Scientist: What are the target and the starting binder?

Colleague: The target is an IreB family regulatory phosphoprotein from Bacillota, possibly a single domain of it: MTDGERLKIIYSALRERGYAPVNQIVGFILSGDPTYITNHNGARSLAGRINRNELLSEIVTAYMEQFAD

The starting design is a minibinder of 90 residues: SNKEKDKKFKKVMIKILFKILKVQNGINALKKSGDGSDEAKKEIEKLKKIALPLVKKAQKYVRKELPKGDKVAKTILEFLDAAEDFIENQ

Predicted complex (target, then binder):
């Protein structure tokens, strides 16, 4: 499972629990504190497996690919 | 070509984001080891003065390089605005 695939699961779990997913993901990336990420759907465990530098790269790549036609 | 422009944009953005994270890691270390002293708070403020201009540089670059109203630009700016707010509240 890639970090991009983990990010998609984390985003969805945060949204399902009523968080603002971008704010929580940014907090996690910048602090390294996985408690920004909900326990829902195992999202916090997935966050603990993420390389934060690679995740920043995946965020830019995923956004560019998601909205580039 | 559009593919070349997209690759360049990704590289520039990733480079700036990595610099921001590096500075924020310095802040994280001070908060973890700091005792709330005035010296630690002053050093954190110095690092914020380095990190916040990098966020603003990234925001400016997005607005310059991507079309007005572009969905990718809006999404990246949302991320950068959240990062700016996080860093400002350190």
């Amino acid at each position: 499972m890639t970090d991009g695939e983990r990010l998609k699961i984390i985003y969805s779990a945060l949204r399902e629990r009523g968080y603002a997913p971008v704010n929580q993901i940014v907090g996690f990336i910048l602090s390294g504190d996985p408690t920004y990420i909900t326990n829902h759907n195992g999202a916090r465990s997935l966050a603990g497996r993420i390389n934060r530098n690679e995740l920043l790269s995946e965020i830019v790549t995923a956004y560019m690919e998601q909205f580039a036609d | 070509s559009n593919k070349e422009k997209d690759k360049k944009f990704k590289k520039v953005m990733i480079k700036i984001l990595f610099k921001i994270l590096k500075v924020q890691n310095g802040i994280n270390a001070l908060k973890k080891s700091g005792d709330g002293s005035d010296e630690a708070k002053k050093e954190i403020e110095k690092l914020k003065k380095i990190a916040l201009p990098l966020v603003k540089k990234a925001q400016k670059y997005v607005r310059k390089e991507l079309p007005k109203g572009d969905k990718v630009a809006k999404t990246i700016l949302e991320f950068l605005d959240a990062a700016e707010d996080f860093i400002e509240n350190q």

All structures and binding outcomes here come from computation, not measurement.

Scientist: Where do the two meet?

Colleague: The site is mostly helical. One target stretch presents V22, V26, G27, I29 and L30. Another runs from R52 through L56, V60, Y63 and M64 into a loop at F67. The binder lays helices 1 and 3 across this largely hydrophobic surface.

Scientist: How does K10Y, in binder helix 1, fare?

Colleague: It ranks far lower than the start, and no reliable binding pose emerges. The lysine lies against target V60 and T61. Its slender, flexible chain can cover these residues while keeping its charge in water, which a rigid tyrosine ring probably cannot imitate.

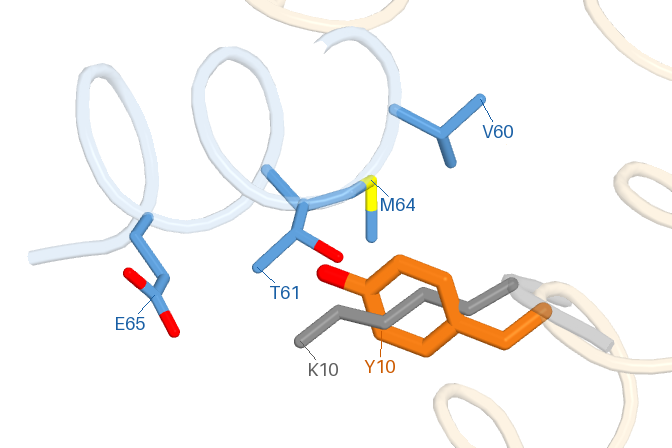
Binder edit K10Y overlaid on the earlier pose, with the old side chain gray, the new one orange, and target V60, T61, M64 and E65 blue. Dashes in these pictures mark polar contacts in a single prediction; the description keeps to bonds found in a majority of the models.

Scientist: What about A83Y, in helix 3?

Colleague: The calculation strongly disfavors it. The alanine only grazes target V26 and L30, and with tyrosine the binder cannot be placed with confidence. The ring may be too large for the space between the proteins.

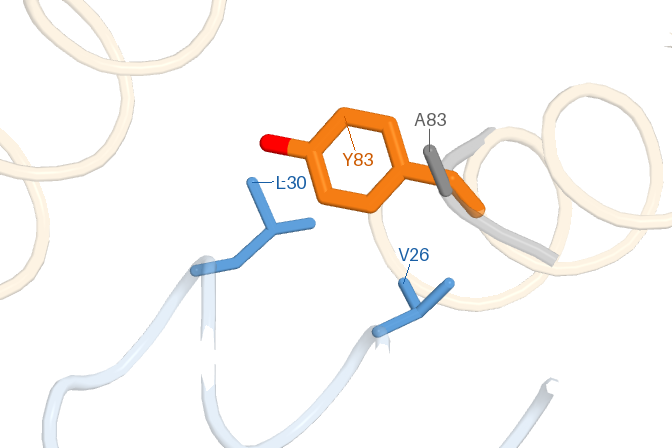
A83Y overlaid on the earlier pose, beside target V26 and L30.

Scientist: And F86Q, a turn farther along?

Colleague: That variant ranks far lower, with an uncertain pose. Binder F86 rests on target G27, L30 and Y36. Glycine has no side chain, so it leaves a flat patch that a ring can cover. Polar, flexible glutamine is presumably a poor substitute.

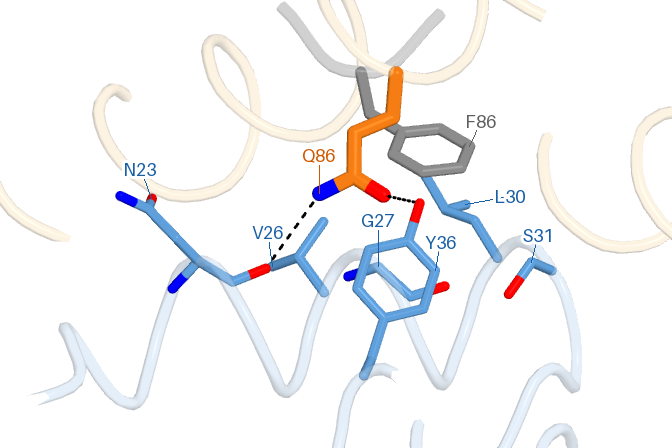
F86Q with target residues including G27, L30 and Y36.

Scientist: What does F79Y do?

Colleague: It is heavily disfavored. Binder F79, in helix 3, sits among target V26, I29, L56 and I59, whereas the tyrosine variant has no dependable pose. The only addition is a hydroxyl, which likely crowds this hydrophobic pocket or is buried without a hydrogen bond partner.

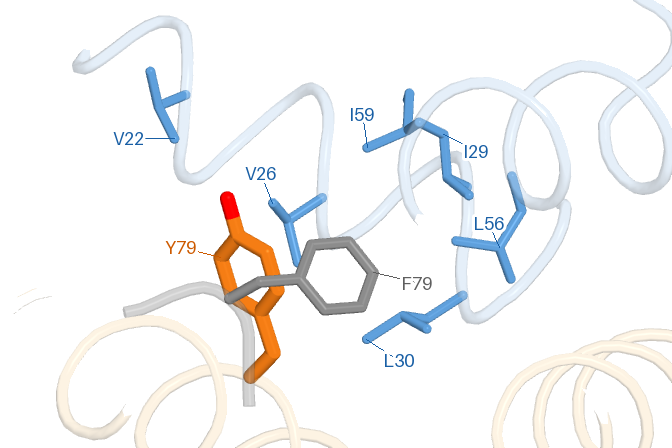
F79Y among target residues including V26, I29, L56 and I59.

Scientist: How does D6K, early in helix 1, compare?

Colleague: It ranks higher and becomes the current lead. Aspartate touches target M64, while lysine reaches both M64 and F67. The longer chain offers more nonpolar surface, and its positive charge may suit the target's acidic end at D69. Elsewhere, binder V72 picks up target Q66 and binder I76 meets target Y63, while binder K71 leaves F67.

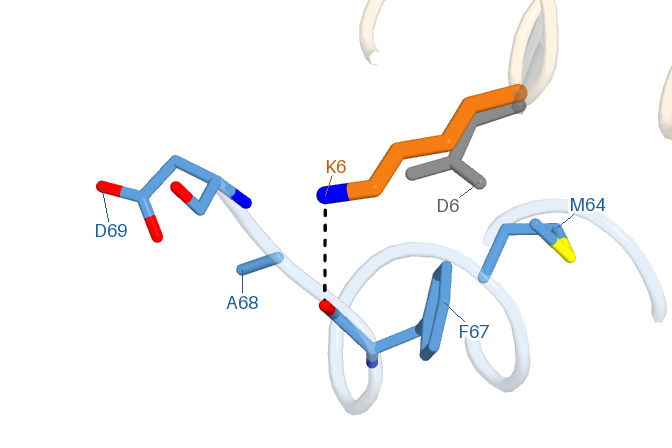
D6K beside target M64, F67, A68 and D69.

Scientist: What happens with K6V at that same position?

Colleague: It ranks far below the current lead, so K6 stays. The packing against target M64 and F67 gives way to an unreliable pose. Losing the positive charge cannot be the whole reason, since the aspartate design does dock. Valine branches next to the backbone and may fit this helix or this surface poorly.

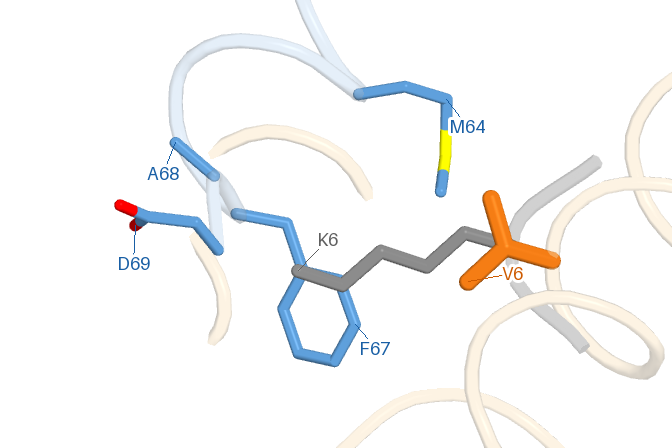
K6V overlaid on the earlier pose, near target M64, F67, A68 and D69.

Scientist: What is the result for A83I?

Colleague: The calculation strongly favors it, and the current lead now carries D6K/A83I. Isoleucine packs against target V26 and L30, which alanine hardly reaches. Given the tyrosine result, this looks like a gap sized for a medium aliphatic side chain.

The surroundings shift too. Binder F79 trades target I29 for Y63, binder L21 takes up I29, and binder N2 meets target D69. Binder E78 loses target V22, and binder F86 loses target Y36.

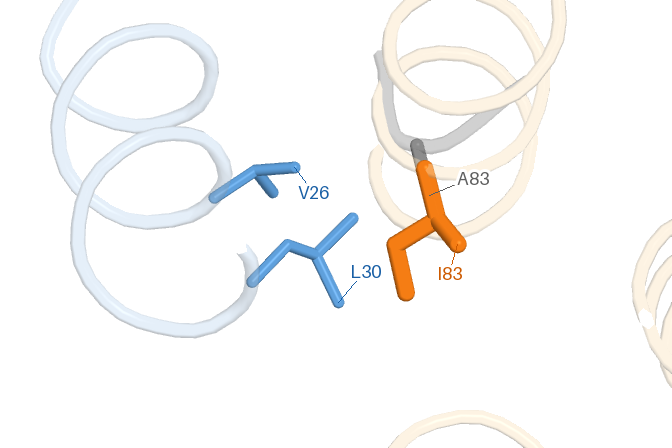
A83I beside target V26 and L30.

Scientist: On that background, how does F86S do?

Colleague: It ranks far lower and yields no trustworthy complex. In the current lead, the ring still covers target G27 and L30. Serine is small and polar, so it would probably leave that patch bare.

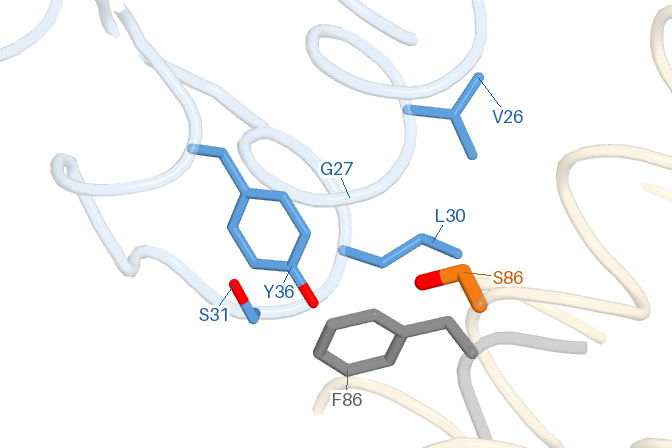
F86S with target V26, G27, L30, S31 and Y36.

Scientist: And L17V, in the middle of helix 1?

Colleague: This edit is strongly disfavored. Both side chains contact target L56, but with valine, binder F18 loses L56, binder L21 loses target R52, and binder N25 loses its hydrogen bond to R52. The shorter side chain may change how the helix seats, disturbing contacts over the next two turns.

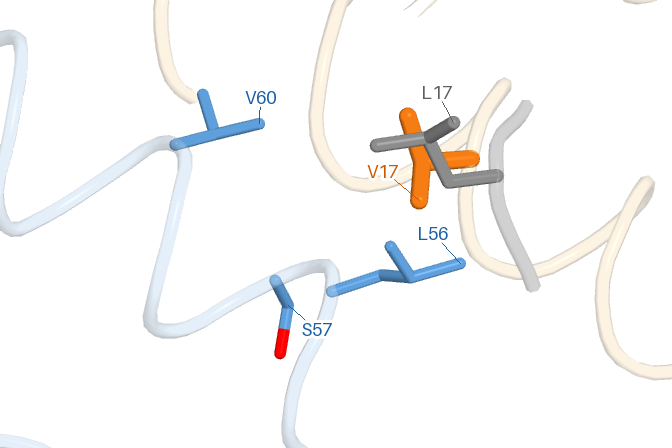
L17V near target L56, S57 and V60.

Scientist: What about D70W, in the loop before helix 3?

Colleague: It ranks about the same, and the current lead is kept. The aspartate just brushes target F67, and tryptophan finds no lasting contact with the target. Binder V72 also loses target Q66. A large hydrophobic group seems to add nothing without a surface to settle on.

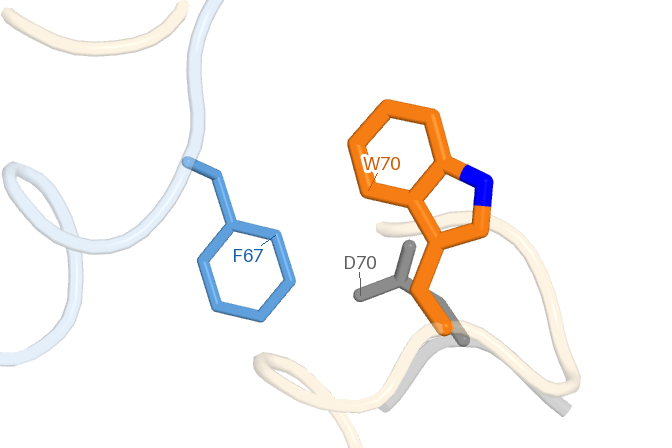
D70W near target F67.

Scientist: Where does F79I rank?

Colleague: Far lower. In the current lead, binder F79 spans target V26, L56, I59 and Y63, linking both stretches of the site. Isoleucine keeps only Y63. Binder K10 and I14 both lose target V60, and binder N2 loses target D69, although binder F86 regains target Y36. Together with F79Y, this suggests that the pocket needs the reach of a ring without a polar tip.

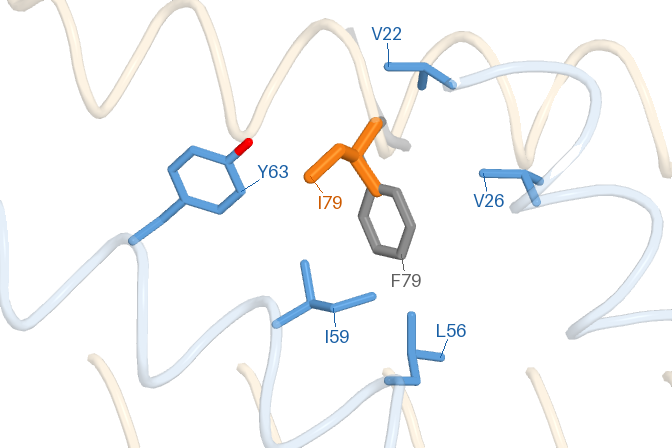
F79I among target V22, V26, L56, I59 and Y63.

Scientist: How does the calculation treat I14T, in helix 1?

Colleague: It strongly disfavors it. Isoleucine lies against target S57 and V60, while the smaller, more polar threonine retains only S57. Binder K6 also loses its packing and backbone hydrogen bond with target F67, and binder N2 loses target D69, though binder E78 recovers target V22. Failing to reach V60 may loosen this end of the helix.

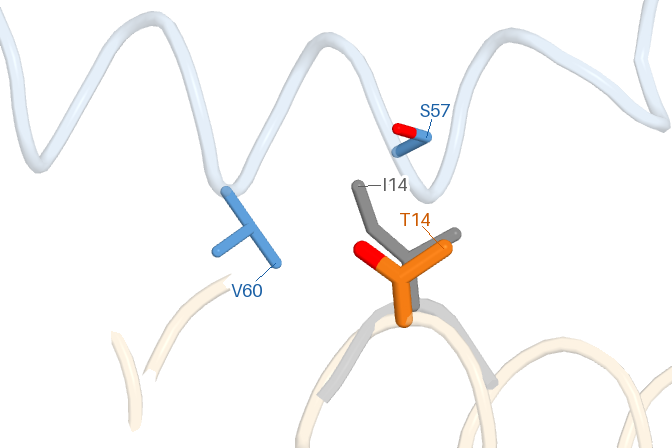
I14T beside target S57 and V60.

Scientist: What comes of Q24L, farther along that helix?

Colleague: It ranks far lower, with no well-defined pose. Binder Q24 rests against target L30, so leucine might seem a natural partner, and the contacts do not explain the result. Perhaps glutamine's polar tip matters at the edge of the site.

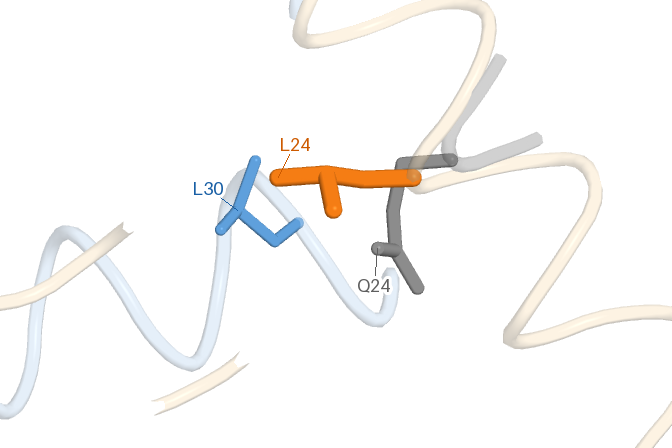
Q24L overlaid on the earlier pose, beside target L30.

Scientist: And F18V?

Colleague: That one ranks lower. The ring, on helix 1, packs against target N53 and L56, and valine only skims them, presumably for lack of reach. Binder N2 also loses target D69, and binder K6 loses its hydrogen bond to the backbone of target F67.

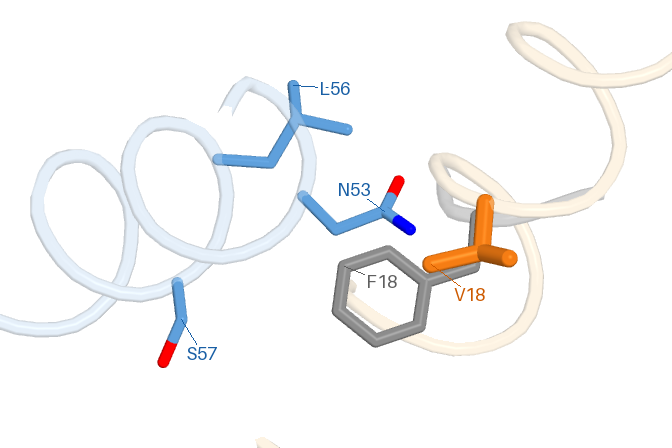
F18V near target N53, L56 and S57.

Scientist: How does F86L compare with the current lead?

Colleague: It is strongly disfavored. Phenylalanine covers target G27 and L30, but the leucine variant cannot be docked convincingly. Since glutamine, serine and leucine all rank far lower, being hydrophobic is apparently not enough. The flat aromatic face is probably what suits this patch.

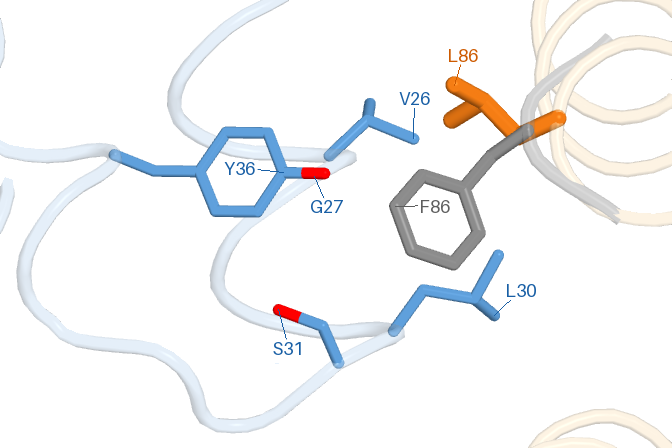
F86L with target V26, G27, L30, S31 and Y36.

Scientist: What about I76F, in helix 3?

Colleague: It ranks higher and joins D6K/A83I in the current lead. Isoleucine contacts target Y63, while phenylalanine keeps that contact and extends to target V60. The larger ring plausibly fills the space between them better, even though binder F79 gives up target L56.

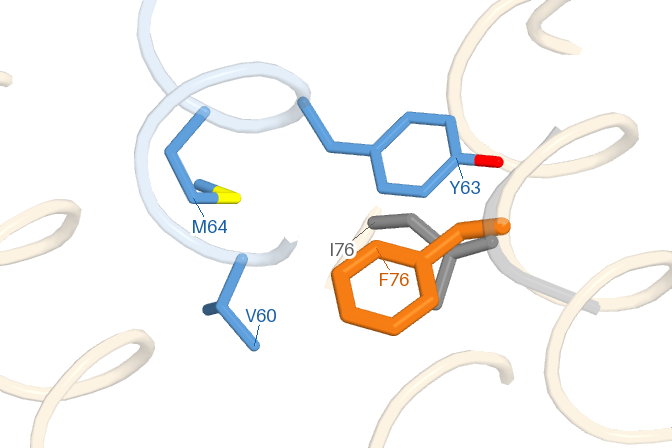
I76F beside target V60, Y63 and M64.

Scientist: What does N25D, in helix 1, change?

Colleague: The ranking stays about level, so the edit is not carried forward. A hydrogen bond to target R52 becomes a salt bridge, and binder L21 loses target N53. The added attraction may be offset by the cost of drawing a charged group partly out of water.

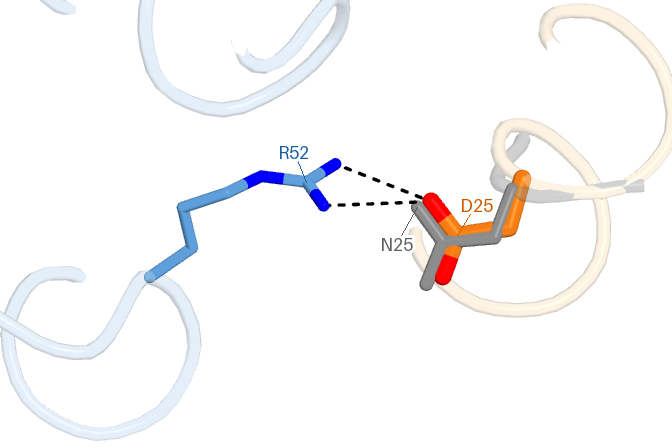
N25D beside target R52.

Scientist: And T75I, in helix 3?

Colleague: It roughly ties with the current lead, which stays as it is. Threonine has a backbone hydrogen bond with target Y63, whereas isoleucine packs against that residue. Binder F76 gains target M64 and binder F79 regains target L56, but binder K6 loses its hydrogen bond to the M64 backbone. The gains and losses appear to cancel.

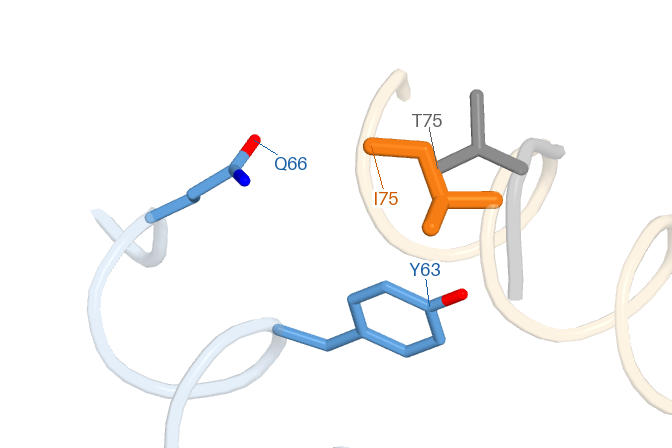
T75I near target Y63 and Q66.

Scientist: How does I14R fare?

Colleague: It is neither favored nor disfavored, and I14 is retained. Arginine preserves the packing against target S57 and V60 and adds hydrogen bonds to target S57 and T61, while binder F76 loses V60. Its long aliphatic stem can apparently stand in for isoleucine where threonine cannot, so reaching V60 may matter more here than being uncharged.

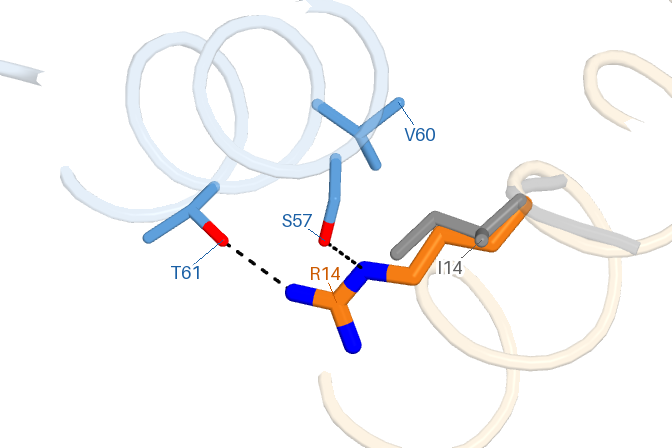
I14R beside target S57, V60 and T61.

Scientist: Which design ranks highest overall?

Colleague: The D6K/A83I/I76F variant, which ranks far above the start and has a confidently predicted interface. Its sequence is: SNKEKKKKFKKVMIKILFKILKVQNGINALKKSGDGSDEAKKEIEKLKKIALPLVKKAQKYVRKELPKGDKVAKTFLEFLDAIEDFIENQ

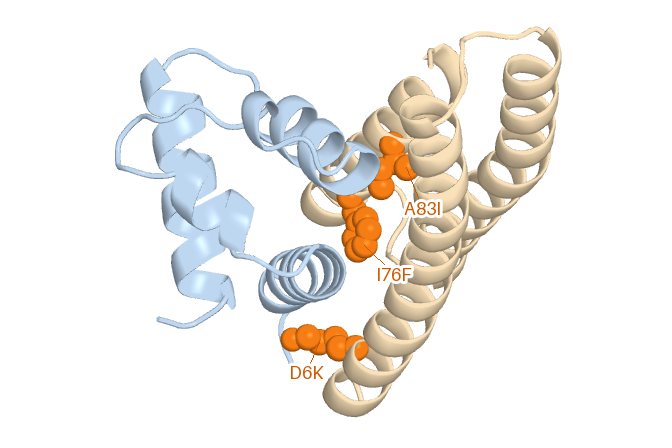
The whole final complex, with the target pale blue, the binder pale orange, and the side chains changed by D6K/A83I/I76F as orange spheres.

Scientist: So what does this target want from a binder?

Colleague: The predictions favor a closely fitted hydrophobic face on binder helix 3. That means phenylalanine at 76 against target V60 and Y63, phenylalanine at 79 among target V22, V26, I59 and Y63, isoleucine at 83 against target V26 and L30, and phenylalanine at 86 over target G27 and L30.

On helix 1 they favor side chains with reach. Binder K6 packs against target M64 and F67, hydrogen bonds to their backbones and forms a salt bridge with target D69. Binder K10 and either isoleucine or arginine at 14 cover target V60, while binder L17 and F18 cover target L56. Farther along, they favor keeping binder Q24 beside target L30, and accept asparagine or aspartate at 25 as a partner for target R52.

The edits to avoid, by these predictions, are tyrosine at binder positions 10, 79 or 83, valine at 6, 17 or 18, threonine at 14, leucine at 24, and loss of the ring at 79 or 86. Added bulk is favored where it appears to fill a gap of matching size and shape.